# Mutations in a minibinder against an ECF sigma factor

The binder covered a surface of exposed strands and flanking loops, where nonpolar side chains lay among acidic ones. This surface belonged to the target, a protein from Geodermatophilus sp. DSM 45219 annotated as an RNA polymerase sigma-70 factor of the ECF subfamily, or possibly one domain of it.

Target sequence: MTAAPRALTAAEAGVLAALLTVDFPGVEALREQARTVRAAPGCECGCGTIDLHPAGGPPAGVRDRVPVEATVVGPAGEPVGLLLLFVDDGRLSALEVAPLGDLPLAMPPPDRVTDVAASDPGAVGR

Starting binder, 63 residues: GLRVFRYFYNYLKPRAKKSGGKVKLSENTKNRLRRYLYYYKGYEDDEEEREQKEYIIKILKNQ

Folding the sequences together gives this model.
């Protein structure tokens, strides 16, 4: 049978919270969804990517599939990966860890997450 | 545009120039780039992002 969704780890919850600190249209609904969201494995590549399964909260008025991105840094402050928050049909759907190098990258601790920003900051700055 | 396309574009382009267009990518990196191109919508009216995506596709075809 498919694995049941599980609670987020402390790192996963912290990263999601960090990404959702950004203000953009629809973020309040996503923050509500995050209160109950559960995780499932997101890929077979060995990276920390997880699928997200919110159990509550209203659908968000988010148009973009990837409303928020961030950079993952290594111990020396060098970029080692990217984080992408996916939203499908107004609901949190995945938290992707995208390594910049060849090695898999686990979900980082939140203190290694930097440059959190909306992927399209309301088109105002474009 | 999405950072993922900008970062890989900026990673690949100088390396391709130095090696005469020959950039060897691991299978893991190739699979990740293909997934990003397939699943990420990005911003259709962003010319720079479109160019970045097209360049990445070109590099993948030359593997």
């Amino acid at each position: 049978m498919t694995a049941a969704p599980r609670a987020l780890t402390a790192a996963e919850a912290g990263v999601l919270a960090a990404l959702l600190t950004v203000d953009f249209p629809g973020v309040e609904a996503l923050r509500e969804q995050a209160r109950t969201v559960r995780a499932a494995p997101g890929c077979e590549c060995g990276c920390g990517t997880i699928d997200l399964h919110p159990a509550g909260g209203p659908p968000a008025g988010v148009r973009d599939r990837v409303p928020v991105e961030a950079t993952v840094v290594g111990p020396a402050g060098e970029p080692v990966g990217l984080l992408l928050l996916f939203v499908d049909d107004g609901r949190l759907s995945a938290l992707e860890v995208a390594p910049l190098g060849d090695l898999p990258l686990a979900m980082p601790p939140p203190d290694r997450v930097t440059d959190v920003a909306a992927s399209d900051p309301g088109a105002v700055g474009r | 545009g999405l950072r993922v396309f900008r970062y890989f574009y900026n990673y690949l382009k100088p390396r391709a120039k130095k090696s005469g267009g020959k950039v060897k990518l691991s299978e893991n990196t190739k699979n990740r780039l293909r997934r990003y191109l397939y699943y990420y919508k990005g911003y259709e009216d962003d010319e720079e992002e479109r160019e970045q995506k097209e360049y990445i596709i070109k590099i993948l075809k030359n593997q």

In the starting model, the binder's first helix lay against target E69, T71, L82 and L100, and its second ran from target D102 past E96 to F86. All structures and changes in binding were computed, and none was measured in the laboratory. Each variant carried mutations in the binder and was compared with the reference, the best design up to that point.

## R3K and Y7K

R3K with Y7K left the modelled interaction essentially unchanged. In the first helix, K3 kept contact with target E69 but lost the arginine's hold on A70, T71, L82 and D115. The pose shifted, and K7 left target L100 to form a hydrogen bond with T71 and a salt bridge with D115. One lysine may thus have made up for the other. Neither was kept.

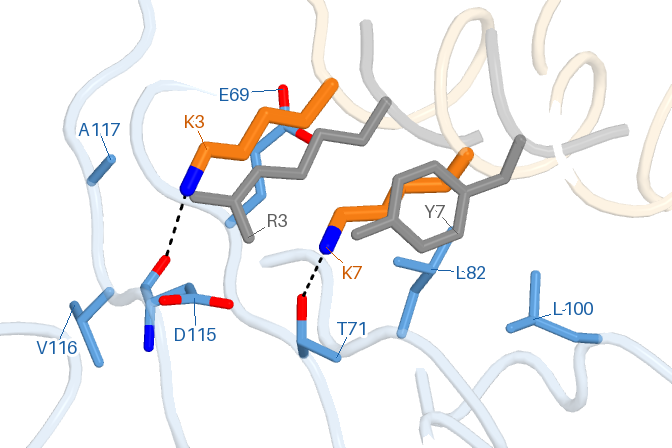
R3K and Y7K near target E69, T71 and D115, with old side chains in gray, new ones in orange and target residues in blue. Dashes in these pictures mark polar contacts in a single prediction; some don't hold up in repeat predictions, and the text doesn't count them.

## R35A

The predicted effect of R35A was neutral, and the reference stood. Alanine removed the second helix's salt bridge to target E96 and made no steady contact of its own, suggesting that this charge pair contributed little.

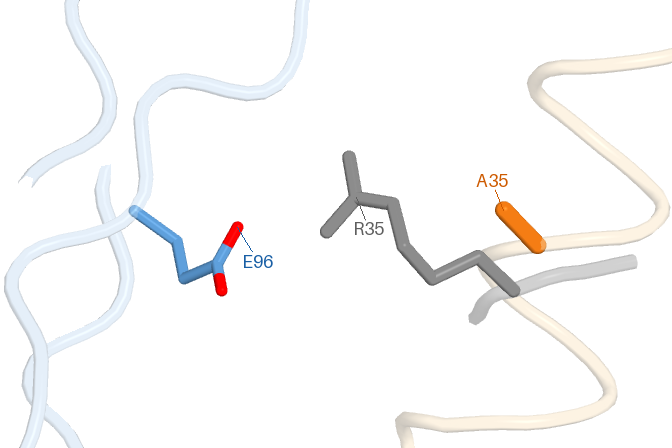
R35A beside target E96.

## F8K and Y40N

Together, F8K and Y40N weakened the modelled interaction and were discarded. Binder F8 had rested on target L100, while Y40 had covered L84 and F86 and hydrogen-bonded to E96. The variant could not be placed reliably. Polar replacements probably suited these largely nonpolar sites poorly, although either could have been responsible.

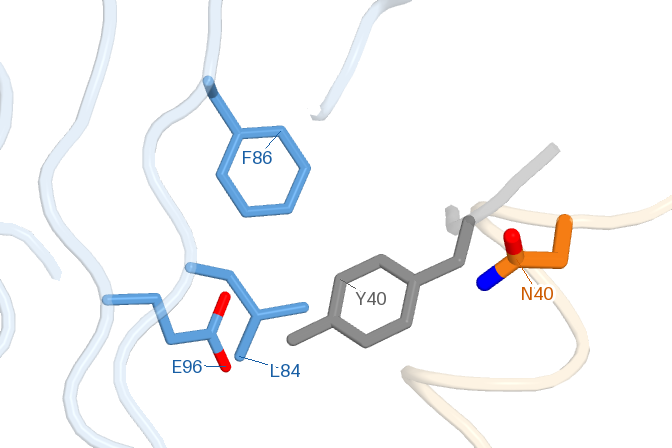
Y40N laid onto the reference pose, with target L84, F86 and E96.

## R35H

R35H made no appreciable difference to the prediction and was not retained. Histidine replaced the salt bridge to target E96 with a hydrogen bond, and binder Y7 lost contact with target L82. As with alanine, arginine appeared dispensable here.

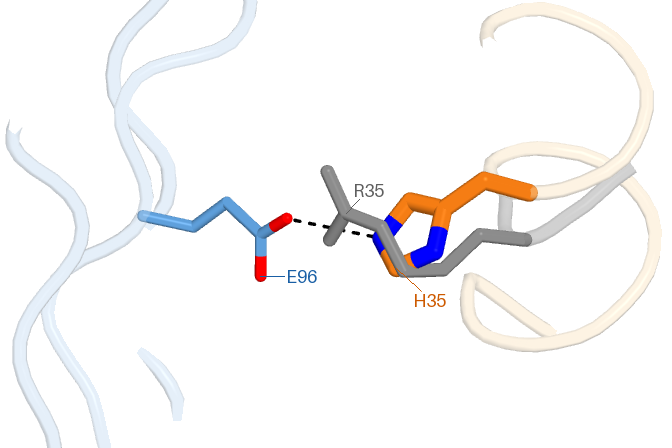
R35H beside target E96.

## Y7L and S26A

With Y7L and S26A, the modelled interaction became much stronger, and this variant became the reference. In the first helix, L7 lay against target T71 and L82, whereas tyrosine had touched L82 and L100. In the loop before the second helix, A26 lacked the serine hydroxyl but nestled against target D102 and hydrogen-bonded to it through its backbone.

The pose shifted, bringing binder F8 onto target L82 and binder Y11 onto L100 and G101, at the cost of some contacts, including the hydrogen bond from binder R3 to target T71. Better seating on the nonpolar surface may explain the gain, but neither mutation was isolated.

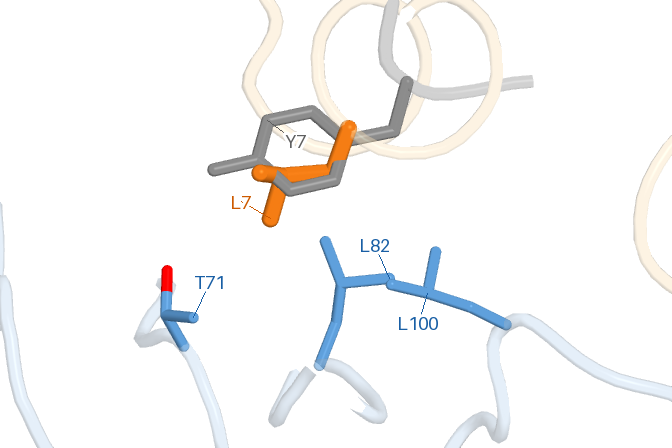
Y7L among target T71, L82 and L100.

## L2T

L2T had a large positive predicted effect and was carried forward. Near the binder's N-terminus, leucine had only grazed target E69, whereas threonine hydrogen-bonded to it. Binder R3 also gained a salt bridge to E69, contact with A70 and its earlier bond to T71, while binder V4 lost contact with target E69 and L82. A small polar residue probably suited the carboxylate better and helped its neighbour settle.

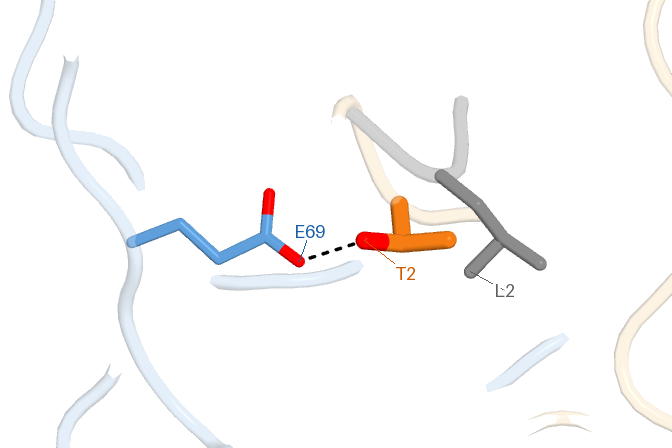
L2T beside target E69.

## R32M and Y43F

The modelled interaction was far weaker with R32M and Y43F, so both were dropped. In the second helix, R32 had lain across target A98 and P99, while Y43, in the following loop, had only brushed D64 and D120 to G122. No dependable pose emerged. The closer contacts of R32 made its loss the likelier cause, though this remained an inference.

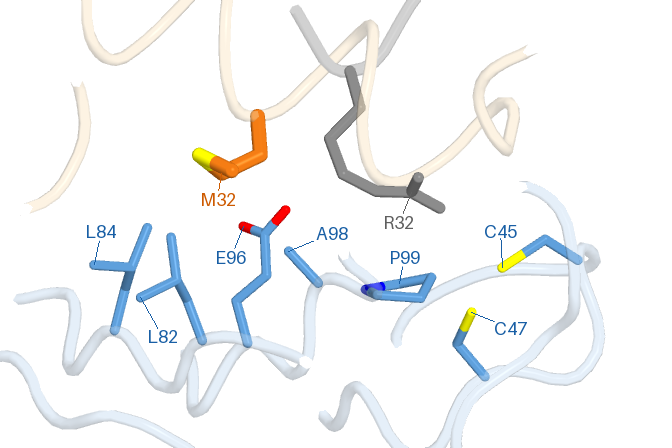
R32M near target E96, A98 and P99.

## Y39F and Y40W

Y39F and Y40W strengthened the modelled interaction and entered the reference together. Late in the second helix, F39 kept the tyrosine's contacts with target R65 and F86 and added V66. W40 also rested on V66, which Y40 had by then scarcely reached. Fuller aromatic cover of this valine plausibly helped, but the contributions could not be separated.

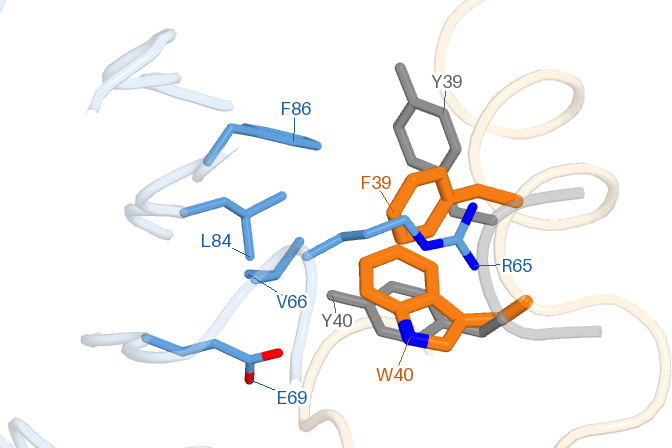
Y39F and Y40W around target R65, V66 and F86.

## F8V and Y36R

The predicted effect of F8V with Y36R was strongly negative, and the reference stayed. Binder F8 had bridged target L82 and L100. Y36, in the second helix, had lain on target L84, E96 and A98 and hydrogen-bonded to E96. The variant had no reliable pose. Valine has less reach than phenylalanine, and arginine, although complementary to E96 in charge, may have been a poor substitute for a ring.

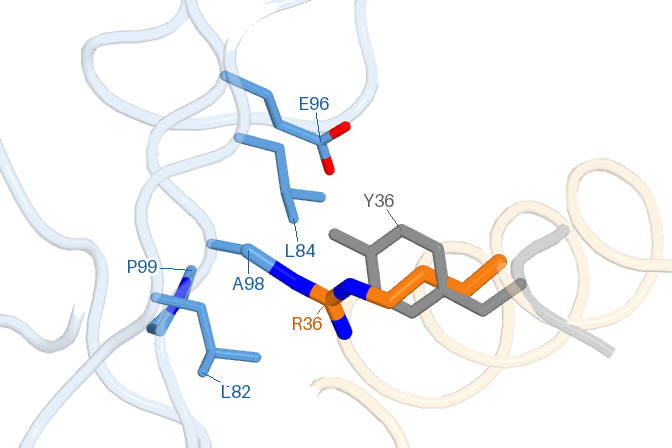
Y36R facing target L84, E96 and A98.

## T2L and R3L

Introducing T2L and R3L weakened the modelled interaction, and neither was adopted. L2 lost the hydrogen bond to target E69. L3 kept its backbone bond to E69 and still touched E69 and A70, but gave up the salt bridge and the links to T71 and D115. Nonpolar side chains seemed ill matched to this acidic patch.

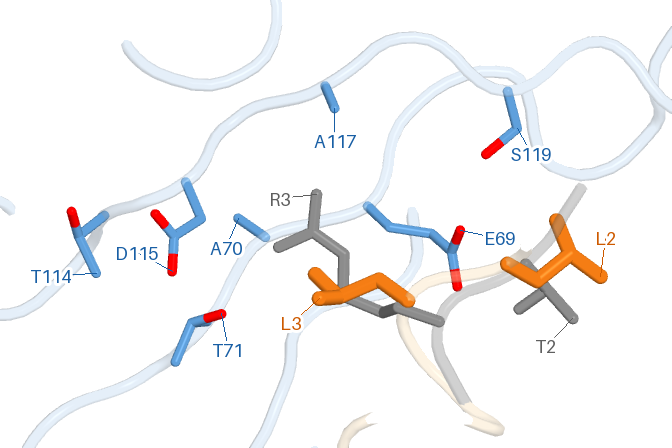
T2L and R3L near target E69, T71 and D115.

## G1E

G1E was neutral in the prediction and was not kept. The terminal glycine had only skimmed target E69 and S119. Glutamate brought a backbone-to-backbone hydrogen bond with S119, which apparently added little at so exposed a position.

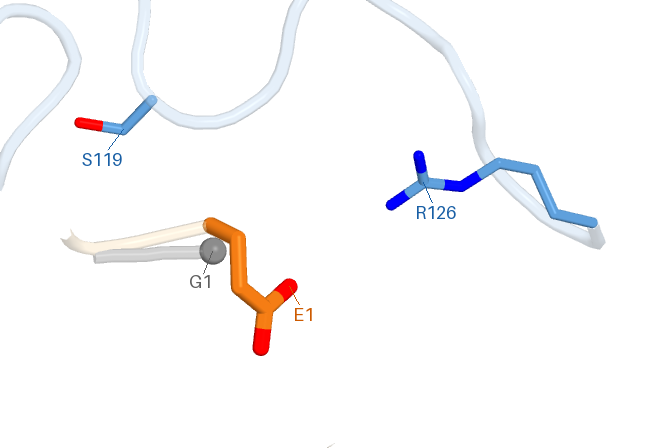
G1E near target S119 and R126.

## N28S and E54D

N28S with E54D left the modelled interaction about as strong as before, so the reference stood. Position 28, in the second helix, exchanged a glancing contact with target C45 for one with D102. Position 54, in the third helix, had no steady target contact with either side chain.

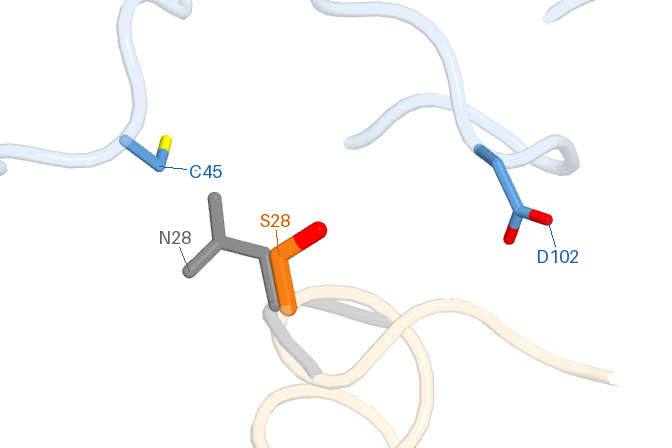
N28S near target C45 and D102.

## Y11F

Y11F had no clear predicted effect and was set aside. In the first helix, phenylalanine covered target L100 and G101 just as tyrosine had, implying that the hydroxyl was unnecessary.

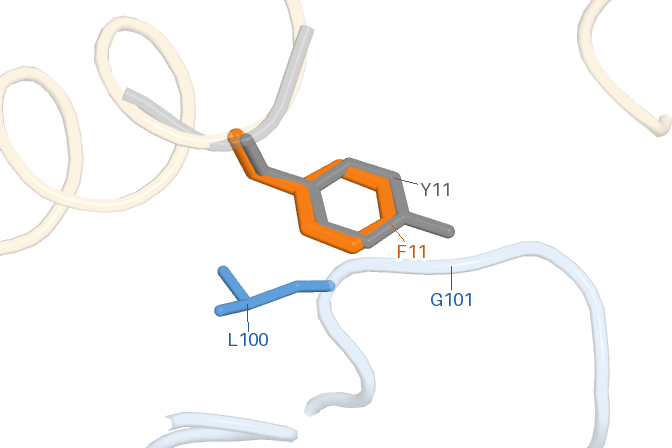
Y11F against target L100 and G101.

## R3L and Y36D

R3L combined with Y36D made the modelled interaction much weaker and was rejected. The pair removed the arginine that engaged target E69, T71 and D115 and the ring that covered L84 and A98, leaving no trustworthy pose. Aspartate may also have been repelled by target E96.

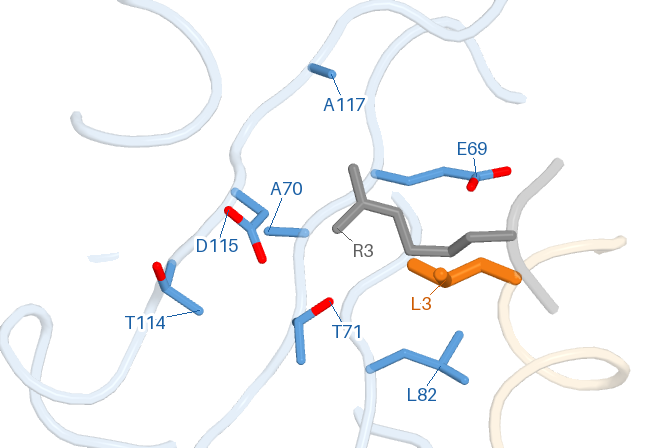
R3L laid onto the reference pose, with target E69, T71 and D115.

## F8V and Y36N

A large negative effect was predicted for F8V with Y36N, and neither was kept. Again the rings over target L82 and L100 and over L84 and A98 were gone, and the pose was uncertain. Uncharged asparagine fared as poorly as arginine had, consistent with lost packing, although F8V was common to both variants.

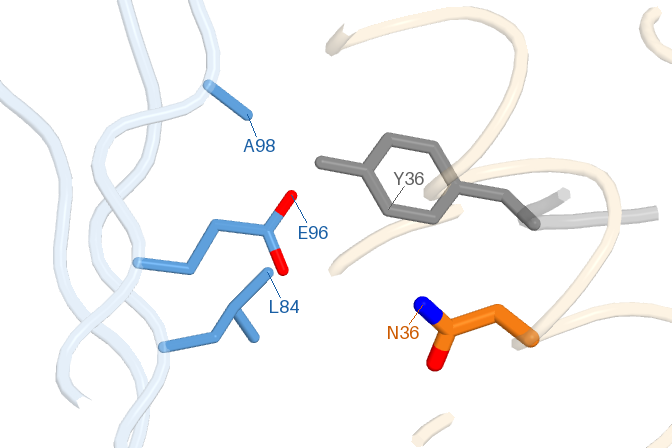
Y36N facing target L84, E96 and A98.

## R3L

On its own, R3L weakened the modelled interaction, so arginine stayed. Leucine preserved the backbone bond to target E69 and contact with E69 and A70, but lost the salt bridge and the bonds to T71 and D115. Binder T2 also lost its bond to E69. This isolated a cost at position 3, probably the loss of polar contacts.

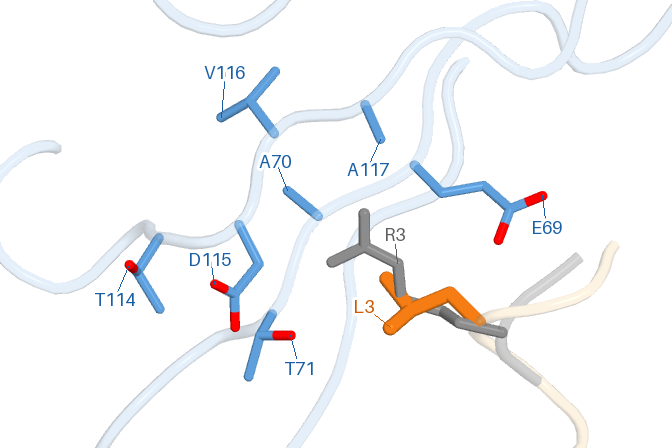
R3L among target E69, A70, T71 and D115.

## T29H and Y36D

With T29H and Y36D, the modelled interaction weakened sharply, and the reference was unchanged. Binder T29, early in the second helix, had hydrogen-bonded to target D102, and Y36 to E96. No reliable pose was found. Since Y36D had already appeared in a much weaker variant, little could be concluded about histidine.

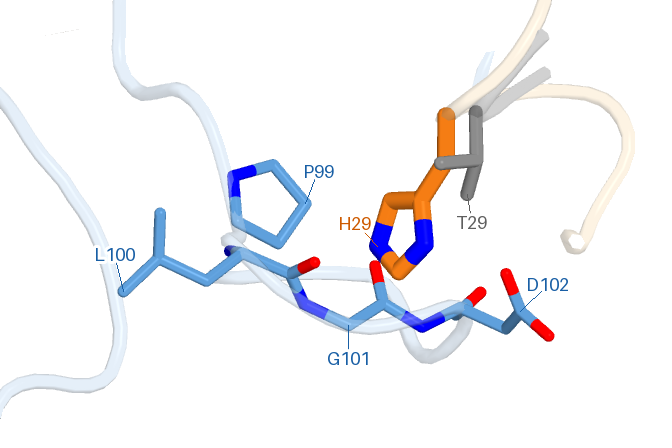
T29H laid onto the reference pose, with target G101 and D102.

## Y11W and A26K

The predicted effect of Y11W with A26K was negligible, and they were not adopted. W11 still covered target L100 and G101, and K26 kept alanine's packing and backbone bond with D102. Binder T29 gained a bond to the backbone of target G101. Both mutated sites seemed to accommodate larger side chains without benefit.

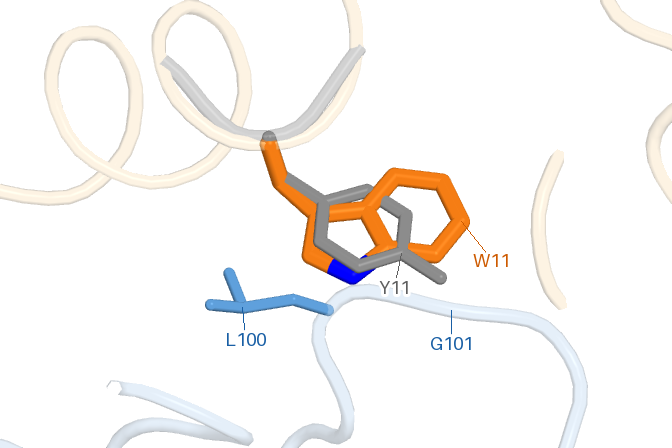
Y11W against target L100 and G101.

## R3L and Y36M

R3L with Y36M had a strongly negative predicted effect and was discarded. No dependable pose replaced the arginine's bonds around target E69 or the tyrosine's contacts with L84, E96 and A98. R3L alone had been less damaging, which implicated Y36M. Although nonpolar, methionine offered neither a flat ring nor a hydroxyl for E96.

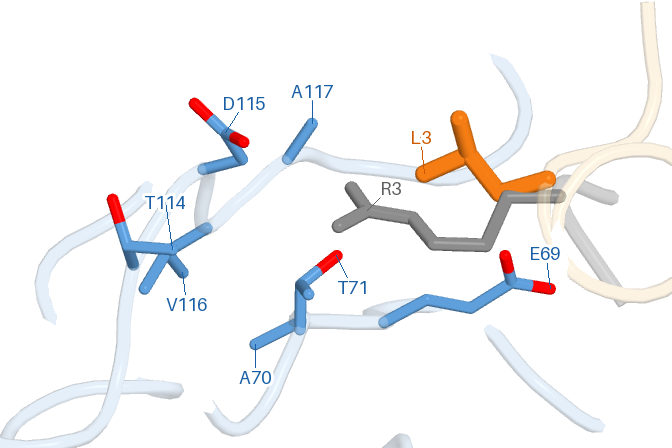
R3L laid onto the reference pose, with target E69, A70 and D115.

## The resulting design

The best design combined L2T, Y7L, S26A, Y39F and Y40W. Its interface was predicted with confidence, and its modelled interaction was much stronger than that of the starting binder.

Final sequence: GTRVFRLFYNYLKPRAKKSGGKVKLAENTKNRLRRYLYFWKGYEDDEEEREQKEYIIKILKNQ

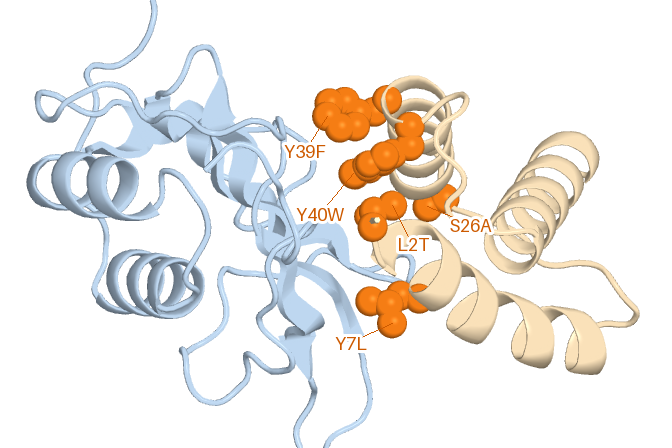
The final complex, with the target in pale blue, the binder in pale orange and side chains that differ from the start as orange spheres.

## What the target wants from a binder

At the acidic patch formed by target E69, T71 and D115, the predictions favored a small hydrogen-bonding residue at binder position 2 and arginine at position 3. Across target L82, L100 and G101, they favored nonpolar cover from binder L7, F8 and an aromatic residue at position 11, where all rings tried performed alike.

Along the second helix, the preferred arrangement placed binder Y36 over target L84 and A98, with a hydrogen bond to E96, and binder F39 and W40 around target V66. Binder A26 and T29 met target D102, and binder R32 lay on target A98 and P99. Binder positions 1, 28, 35 and 54 tolerated the changes tried.

The predictions argued against leucine at binder positions 2 and 3 and against removing the ring at 36. They also discouraged replacing F8 or R32, or placing a small polar residue at 40, although those mutations were only ever assessed alongside others.